# Design review: a minibinder for Immunity protein 51

Target, Immunity protein 51 from Chryseobacterium: MEYNFNELLLPDDIFEIVQEEGFWETDEYAPFFIEINFVKGDTEEGDFLFSVQFDPGSSEFEQSNIFISSRGYEQNGYGWAEFLATELQRCSPQTFESLEFDPEAETCSIATVSKDAFHIMLECLQNIFRNIRISQN

Starting binder, 78 residues: MEKSPEDRELIEFFEQLMEKYGVTDPEIIDKFLEIVSDPEYRRDRFGIPDGVDPSDPEFQRKAERRFLRFVRRERRRR

Predicted structure:
């Protein structure tokens, strides 16, 4: 499976939507889900939290799960968070410093308040999953 | 509930979230409560540690995020 985040398209009024409704989400990049949440931060204005999520138990991740399992990681959100933290730190150490990993058994979630870091992180993810796919063909 | 007072506070917190966000689907509610009522399940499924303080703001912020993710995930599967 090949994942393409290079064409991430956000509505022109995304920040108005998120400020008024508290969140926005899209499944256009399934099996990945993208969310933007309005969160209280240290500022009076609040912050936008950009996140990407995926459920390792879905069939789209079967081969990728085999790959991380062969490297000693659990085939769940916790194992993926450990694996991806290592890979994202290698891909972009500066971006990694802004990332928050919020895994569950059923879902791996990675978030940041920085739009620029979010885009870089998505590029790293695309390359990571591409490399996994290449390694198993 | 026969659980500790802390378990009761934790369940009450999540029930307040259900009210706050208008979550009324009994299948979603029952599944979520089954998981968080059991210390082993909530630790394994949601990473909620033993002895967590349900009034801790940092916990509440993370728990709210995980609750909403659970609801959205269940709705996608139905």
């Amino acid at each position: 499976m090949e994942y393409n985040f290079n064409e991430l398209l956000l509505p022109d009024d995304i920040f108005e939507i998120v400020q008024e409704e508290g969140f926005w989400e899209t499944d256009e990049y399934a099996p990945f889900f993208i969310e933007i949440n309005f969160v209280k931060g240290d500022t009076e204005e609040g912050d936008f939290l950009f996140s990407v999520q995926f459920d390792p138990g879905s069939s789209e991740f079967e081969q990728s799960n085999i790959f991380i399992s062969s490297r000693g990681y659990e085939q769940n959100g916790y194992g993926w968070a450990e694996f991806l933290a290592t890979e994202l730190q290698r891909c972009s150490p500066q971006t990694f410093e802004s990332l928050e990993f919020d895994p569950e058994a059923e879902t791996c979630s990675i978030a940041t308040v920085s739009k620029d870091a979010f885009h870089i992180m998505l590029e790293c993810l695309q390359n990571i999953f591409r490399n996994i796919r290449i390694s198993q063909n | 509930m026969e659980k500790s007072p802390e378990d009761r506070e934790l369940i009450e917190f999540f029930e307040q979230l259900m009210e706050k966000y208008g979550v009324t689907d009994p299948e979603i509610i029952d599944k979520f409560l089954e998981i968080v009522s059991d210390p082993e399940y909530r630790r394994d499924r949601f990473g909620i540690p033993d002895g967590v303080d349900p009034s801790d703001p940092e916990f509440q912020r993370k728990a709210e995020r995980r609750f909403l993710r659970f609801v959205r995930r269940e709705r996608r599967r139905r």

The target site combined a sheet surface, including Phe23, Phe33, Glu35 and Gln53, with an acidic loop spanning Glu100 to Thr107 and the helical Tyr78. The binder faced it with helix 3, the following loop and an arginine-rich helix 4. All structures and outcomes here were computed, not measured. Each candidate was built from, and compared with, the best design so far, called the incumbent.

## 1. Arg45Phe and Arg69Gln

Our calculations indicated that Arg45Phe with Arg69Gln strongly disfavored complex formation. Arg45, in helix 3, had formed a salt bridge with target Glu106, and Arg69, in helix 4, with target Asp102 and Glu104. The candidate could not be placed reliably. Removing positive charge opposite the acidic loop was a plausible cause.

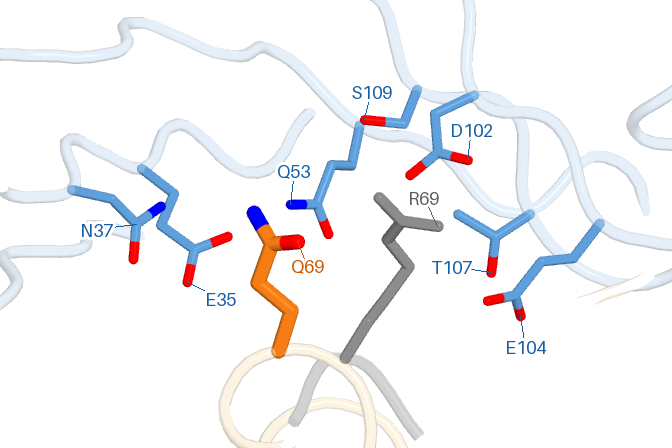
Arg69Gln near target Gln53, Asp102 and Glu104, with the old side chain gray, the new one orange and target residues blue. In every panel, a dashed line is a polar contact in that particular model; the description keeps to bonds found in a majority of the models.

## 2. Gly47Ala and Arg66Phe

With Gly47Ala and Arg66Phe, the binder was predicted to bind about as strongly as the incumbent. In the loop, Ala47 kept the backbone hydrogen bond to target Tyr78 and added nonpolar contact with it. Phe66 still lay against target Glu104 but lost the salt bridge to Asp102. These effects may have cancelled, and neither substitution was kept.

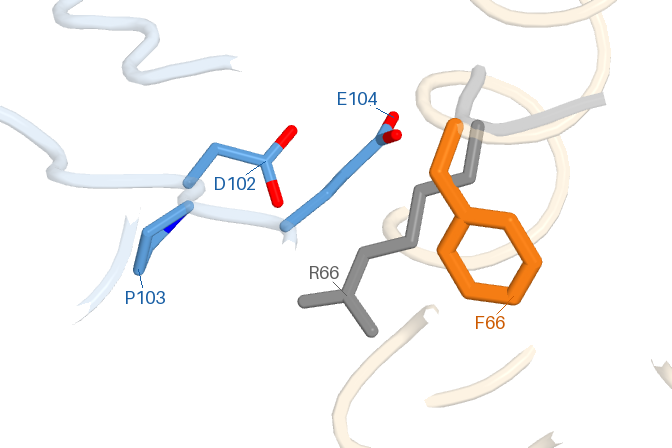
Arg66Phe beside target Asp102, Pro103 and Glu104.

## 3. Arg77Lys

Arg77Lys brought a predicted loss in affinity. At the end of helix 4, arginine had bridged target Asp55 and Glu106, whereas lysine only grazed Glu106. Although binder Arg76 picked up Asp55, the longer reach and broader charged group of arginine apparently mattered at 77.

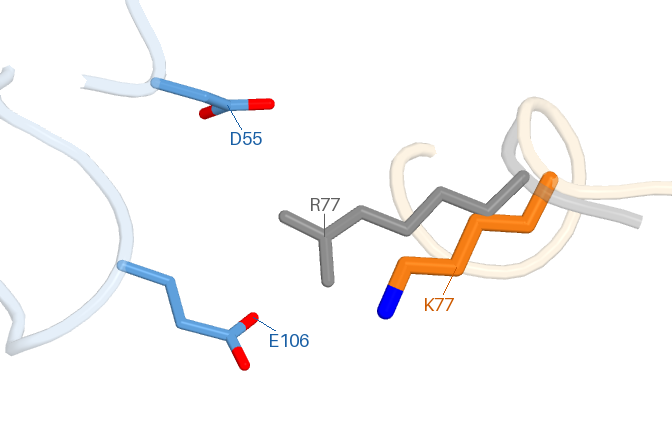
Arg77Lys with target Asp55 and Glu106.

## 4. Tyr41Leu and Asp44Tyr

For Tyr41Leu with Asp44Tyr, both in helix 3, predicted affinity stayed essentially flat. Position 41 had no lasting target contact either way. Tyr44 turned marginal contacts into a backbone hydrogen bond with target Tyr78 and packing against Ala105, while binder Arg73 lost its packing against target Glu106. The starting design remained the incumbent.

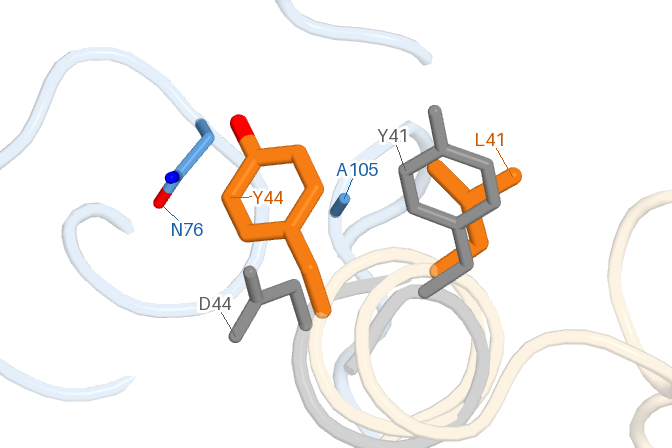
Asp44Tyr and Tyr41Leu, with target Asn76 and Ala105.

## 5. Arg66Lys and Leu68Arg

The calculations indicated that Arg66Lys with Leu68Arg strongly favored complex formation. Leu68 had made no sustained contact, but Arg68 reached from helix 4 to the target sheet, resting against Phe23, pairing with Glu35 and hydrogen-bonding to Asn37. Lys66 kept the salt bridge to target Asp102 and added one to Glu104.

Both side chains supplied charge where the target could use it, though their contributions could not be separated. This candidate became the incumbent.

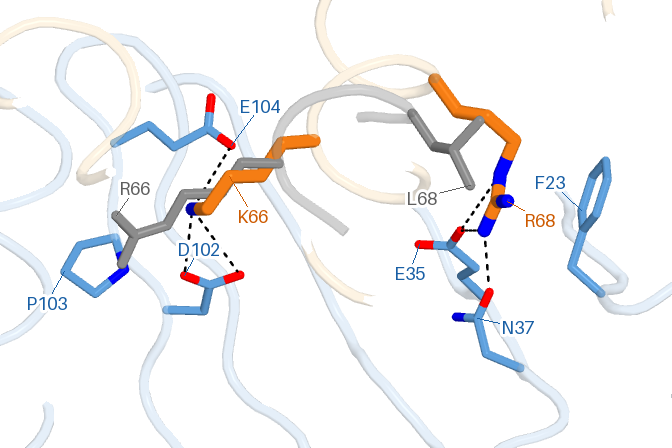
Arg66Lys and Leu68Arg among target Phe23, Glu35, Asn37, Asp102 and Glu104.

## 6. Tyr21His and Arg65Lys

The binder carrying Tyr21His and Arg65Lys was expected to bind more weakly than the incumbent. In helix 1, His21 gave up the tyrosine's contact with target Phe23. In helix 4, Lys65 moved from target Asn37 toward Glu35 and Ser51, and nearby Arg68 lost its hydrogen bond to Asn37. Either substitution could have unsettled the contacts along the sheet.

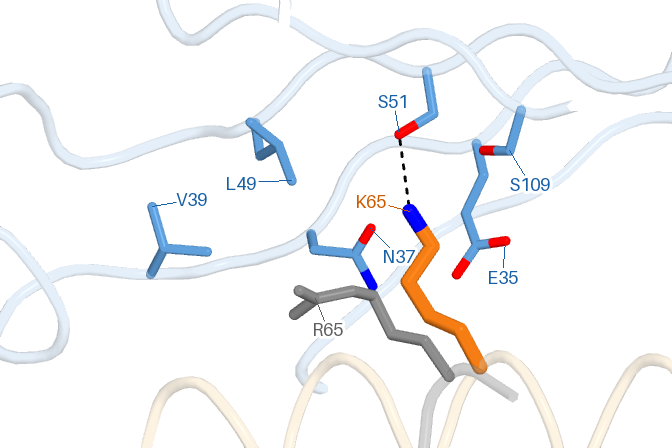
Arg65Lys near target Glu35, Asn37 and Ser51.

## 7. Arg73Tyr

Arg73Tyr produced a large loss in computed affinity. Tyrosine preserved the packing against target Asp55 and Glu106, but not the salt bridge to Glu104 or the hydrogen bond to Thr107. Backbone hydrogen bonds from binder residues 43, 45 and 47 also disappeared, suggesting that the ring in helix 4 disturbed the seating of helix 3 and its loop.

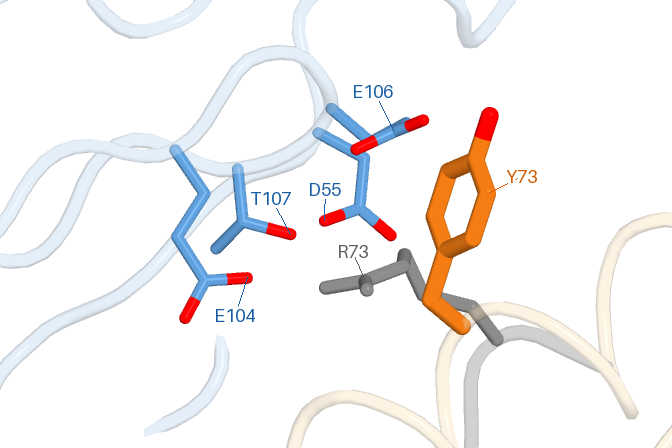
Arg73Tyr with target Asp55, Glu104, Glu106 and Thr107.

## 8. Phe46Trp and Glu58Asp

With Phe46Trp and Glu58Asp, predicted affinity fell sharply. Phe46, in helix 3, had only brushed the target, and Trp46 found no stable contact. In helix 4, Glu58 had leaned against target Asp42, whereas Asp58 offered only a nearby like charge. Binder residues 43, 45 and 47 again lost their backbone bonds, perhaps because the larger ring displaced that segment.

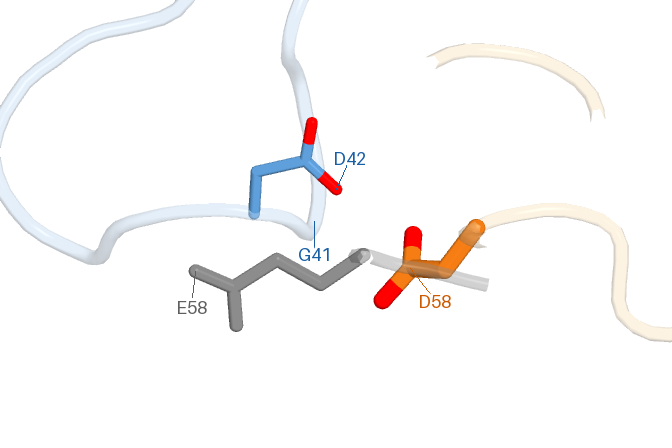
Glu58Asp beside target Gly41 and Asp42.

## 9. Gly47Asn

Modelling indicated that Gly47Asn favored complex formation. Asparagine retained glycine's backbone hydrogen bond to target Tyr78, nestled against that residue and added a hydrogen bond to the backbone of target Pro103. A compact amide seemed well suited to linking these parts of the site. Asn47 joined Lys66 and Arg68 in the new incumbent.

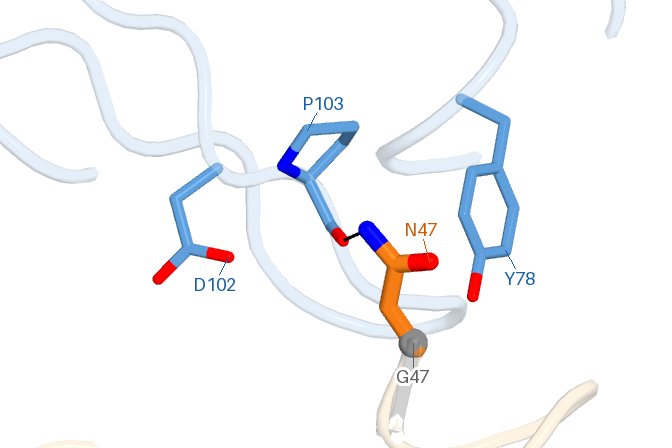
Gly47Asn with target Tyr78, Asp102 and Pro103.

## 10. Phe46Pro and Arg69Tyr

The candidate with Phe46Pro and Arg69Tyr was predicted to bind less tightly than the incumbent. Tyr69 exchanged the salt bridges to target Asp102 and Glu104 for packing around Phe33, Gln53 and Thr107 and a hydrogen bond to Asp55. Pro46 sat clear of the target. The binder shifted, and Arg45 lost its hold on target Ala105 and Glu106. Both the missing charge and proline's backbone constraint may have contributed.

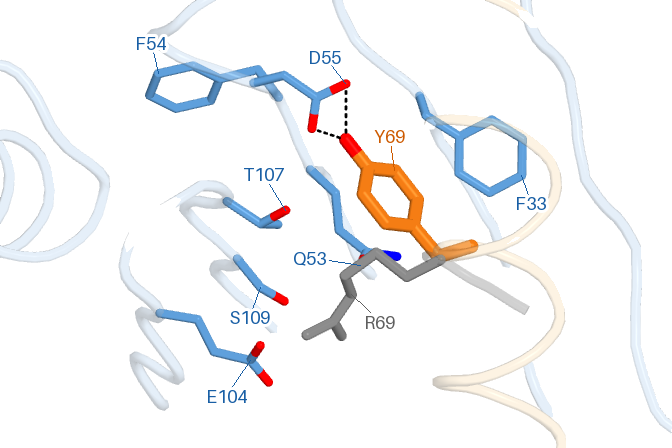
Arg69Tyr near target Phe33, Gln53, Asp55 and Thr107.

## 11. Arg65Ile and Arg69Phe

Arg65Ile with Arg69Phe gave a large predicted loss in affinity. Ile65 touched target Asn37 as arginine had. Phe69 settled against target Phe33, Gln53 and Thr107, without the former salt bridges or hydrogen bond. Binder Arg61 also parted from target Asp42. Nonpolar contact appeared to be a poor substitute for charge along this face of helix 4.

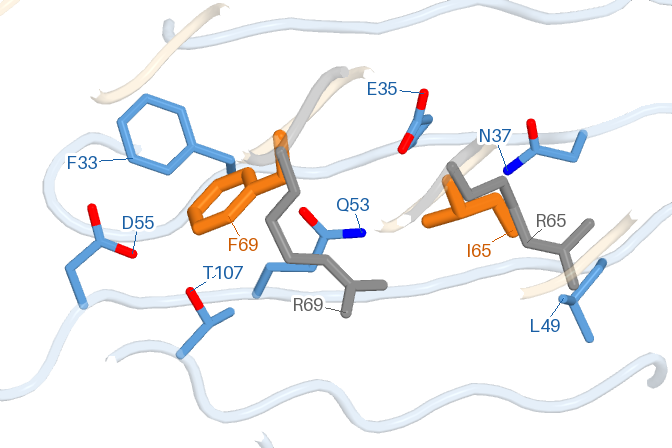
Arg69Phe and Arg65Ile, with target Phe33, Asn37, Gln53 and Thr107.

## 12. Arg65Asp and Arg72Phe

For Arg65Asp with Arg72Phe, computed affinity was far lower. Asp65 hydrogen-bonded to target Gln53 but put a negative charge beside Glu35. Phe72 kept the arginine's contact with target Phe33 and lost its hydrogen bond to Gln53. Binder Arg61 again lost its salt bridge. Repulsion probably contributed, although neither substitution was tested alone.

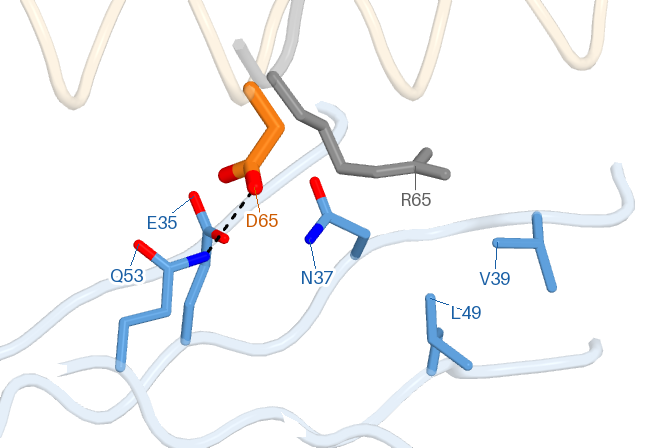
Arg65Asp near target Glu35, Asn37 and Gln53.

## 13. Arg73Met

Our calculations indicated that Arg73Met disfavored complex formation. Like tyrosine, methionine maintained contact with target Asp55 and Glu106 while giving up the polar bonds to Glu104 and Thr107. This time the other contacts held, which pointed to arginine's charged tip as valuable in itself. Methionine's flexibility may explain the smaller penalty.

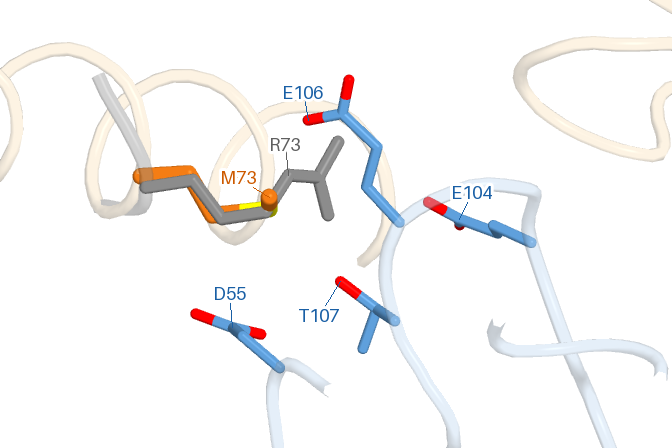
Arg73Met with target Asp55, Glu104, Glu106 and Thr107.

## 14. Asn47Lys

With Asn47Lys, the binder was expected to bind much more weakly than the incumbent. Lysine lost the links to target Tyr78 and Pro103, and the backbone bonds from binder Asp44 and Arg45 went too. Despite the acidic loop nearby, a long cationic side chain did not seem to fit here.

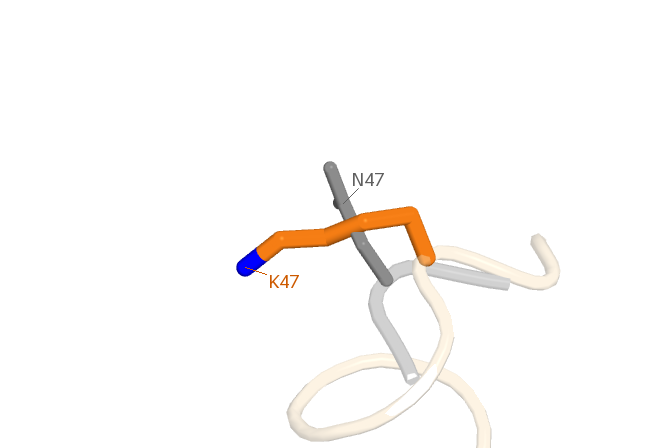
Asn47Lys, with the old binder laid onto the new pose and no target residue close enough to draw.

## 15. Asn47Phe

Asn47Phe resulted in a large drop in modelled affinity. The ring merely skimmed target Pro103 and Glu104, and the same neighboring backbone bonds were lost. Since glycine, alanine and asparagine had all held target Tyr78, whereas lysine and phenylalanine had not, size was the likely constraint.

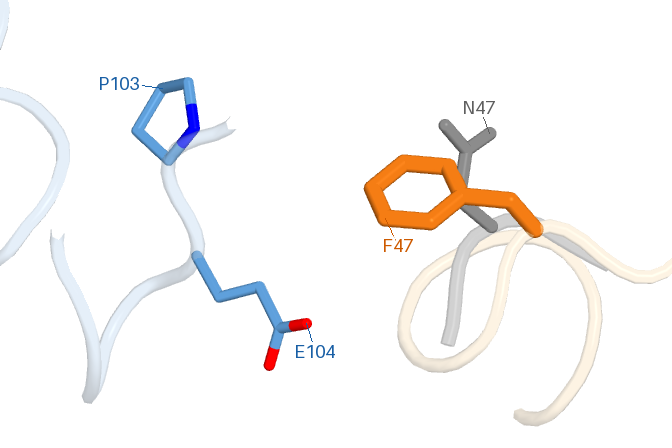
Asn47Phe near target Pro103 and Glu104, with the old binder laid onto the new pose.

## 16. Arg43Pro and Arg45Phe

With Arg43Pro and Arg45Phe, predicted affinity declined steeply. Pro43 lost the backbone hydrogen bond to target Tyr78. Phe45 lost both the backbone pairing with target Ala105 and the salt bridge to Glu106. Binder Asn47 left its previous partners for target Asp102. Proline may have distorted helix 3 while phenylalanine removed its charged anchor.

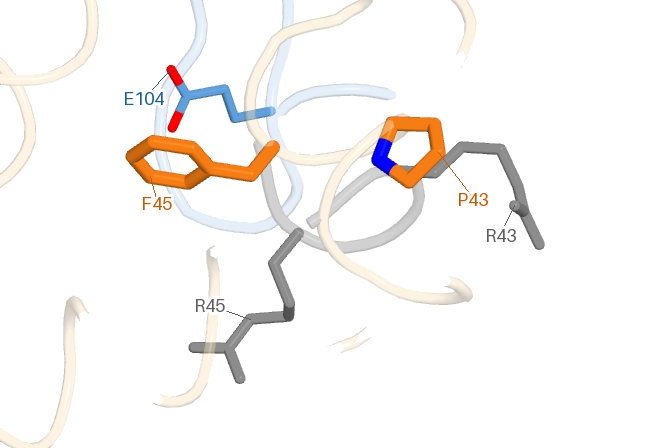
Arg45Phe and Arg43Pro with target Glu104, the old binder laid onto the new pose.

## 17. Arg61Glu and Arg69Leu

The calculations indicated that Arg61Glu with Arg69Leu strongly disfavored complex formation. Arg61 had paired with target Asp42, and Arg69 with target Asp102 and Glu104. No dependable binding geometry emerged, so the new contacts were unknown. Reversing one charge and removing another plausibly left helix 4 poorly matched to the acidic surface.

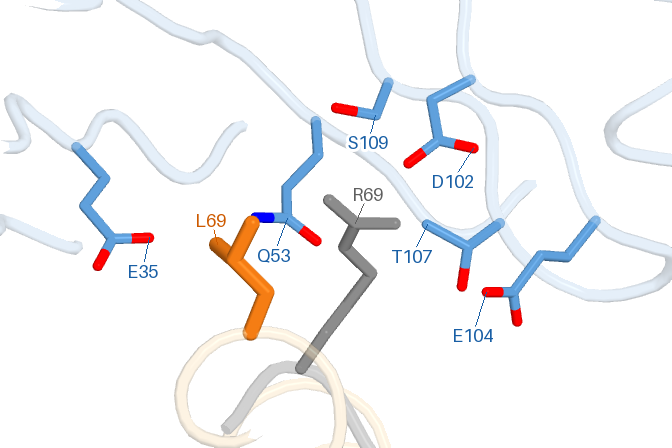
Arg69Leu near target Gln53, Asp102, Glu104 and Thr107.

## The best design

Candidate 9 was the best overall, carrying Gly47Asn, Arg66Lys and Leu68Arg. Its interface was modelled with confidence, and it was predicted to bind far better than the starting design.

Final binder: MEKSPEDRELIEFFEQLMEKYGVTDPEIIDKFLEIVSDPEYRRDRFNIPDGVDPSDPEFQRKAERKFRRFVRRERRRR

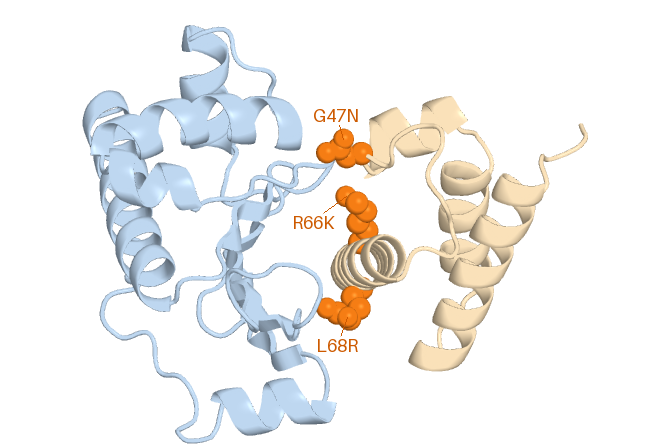
The final complex, with the target pale blue, the binder pale orange and side chains that differ from the start as orange spheres.

## What the target wants

The predictions favored a positively charged helix 4. Arg73, reaching target Glu104 and Thr107, and Arg77, reaching Glu106, had the most direct support, and even lysine fell short at 77. Arg69 engaged target Gln53, Asp102 and Glu104; every candidate replacing it fared worse, though each carried another substitution. Lys66 and Arg68 were favored as a pair, facing the target's acidic loop and sheet respectively. The best design also retained arginines at 61, 65, 72 and 76, whose individual value was unresolved.

The predictions also favored keeping binder residues 43 to 47 seated against target Tyr78 and Ala105, with Arg45 paired to target Glu106 and a compact side chain at 47, preferably asparagine. They argued against long or bulky residues at 47 and, less certainly, against proline or tryptophan in this segment. Along helix 4, they generally disfavored exchanging contacting arginines for neutral or acidic residues, even when packing was preserved.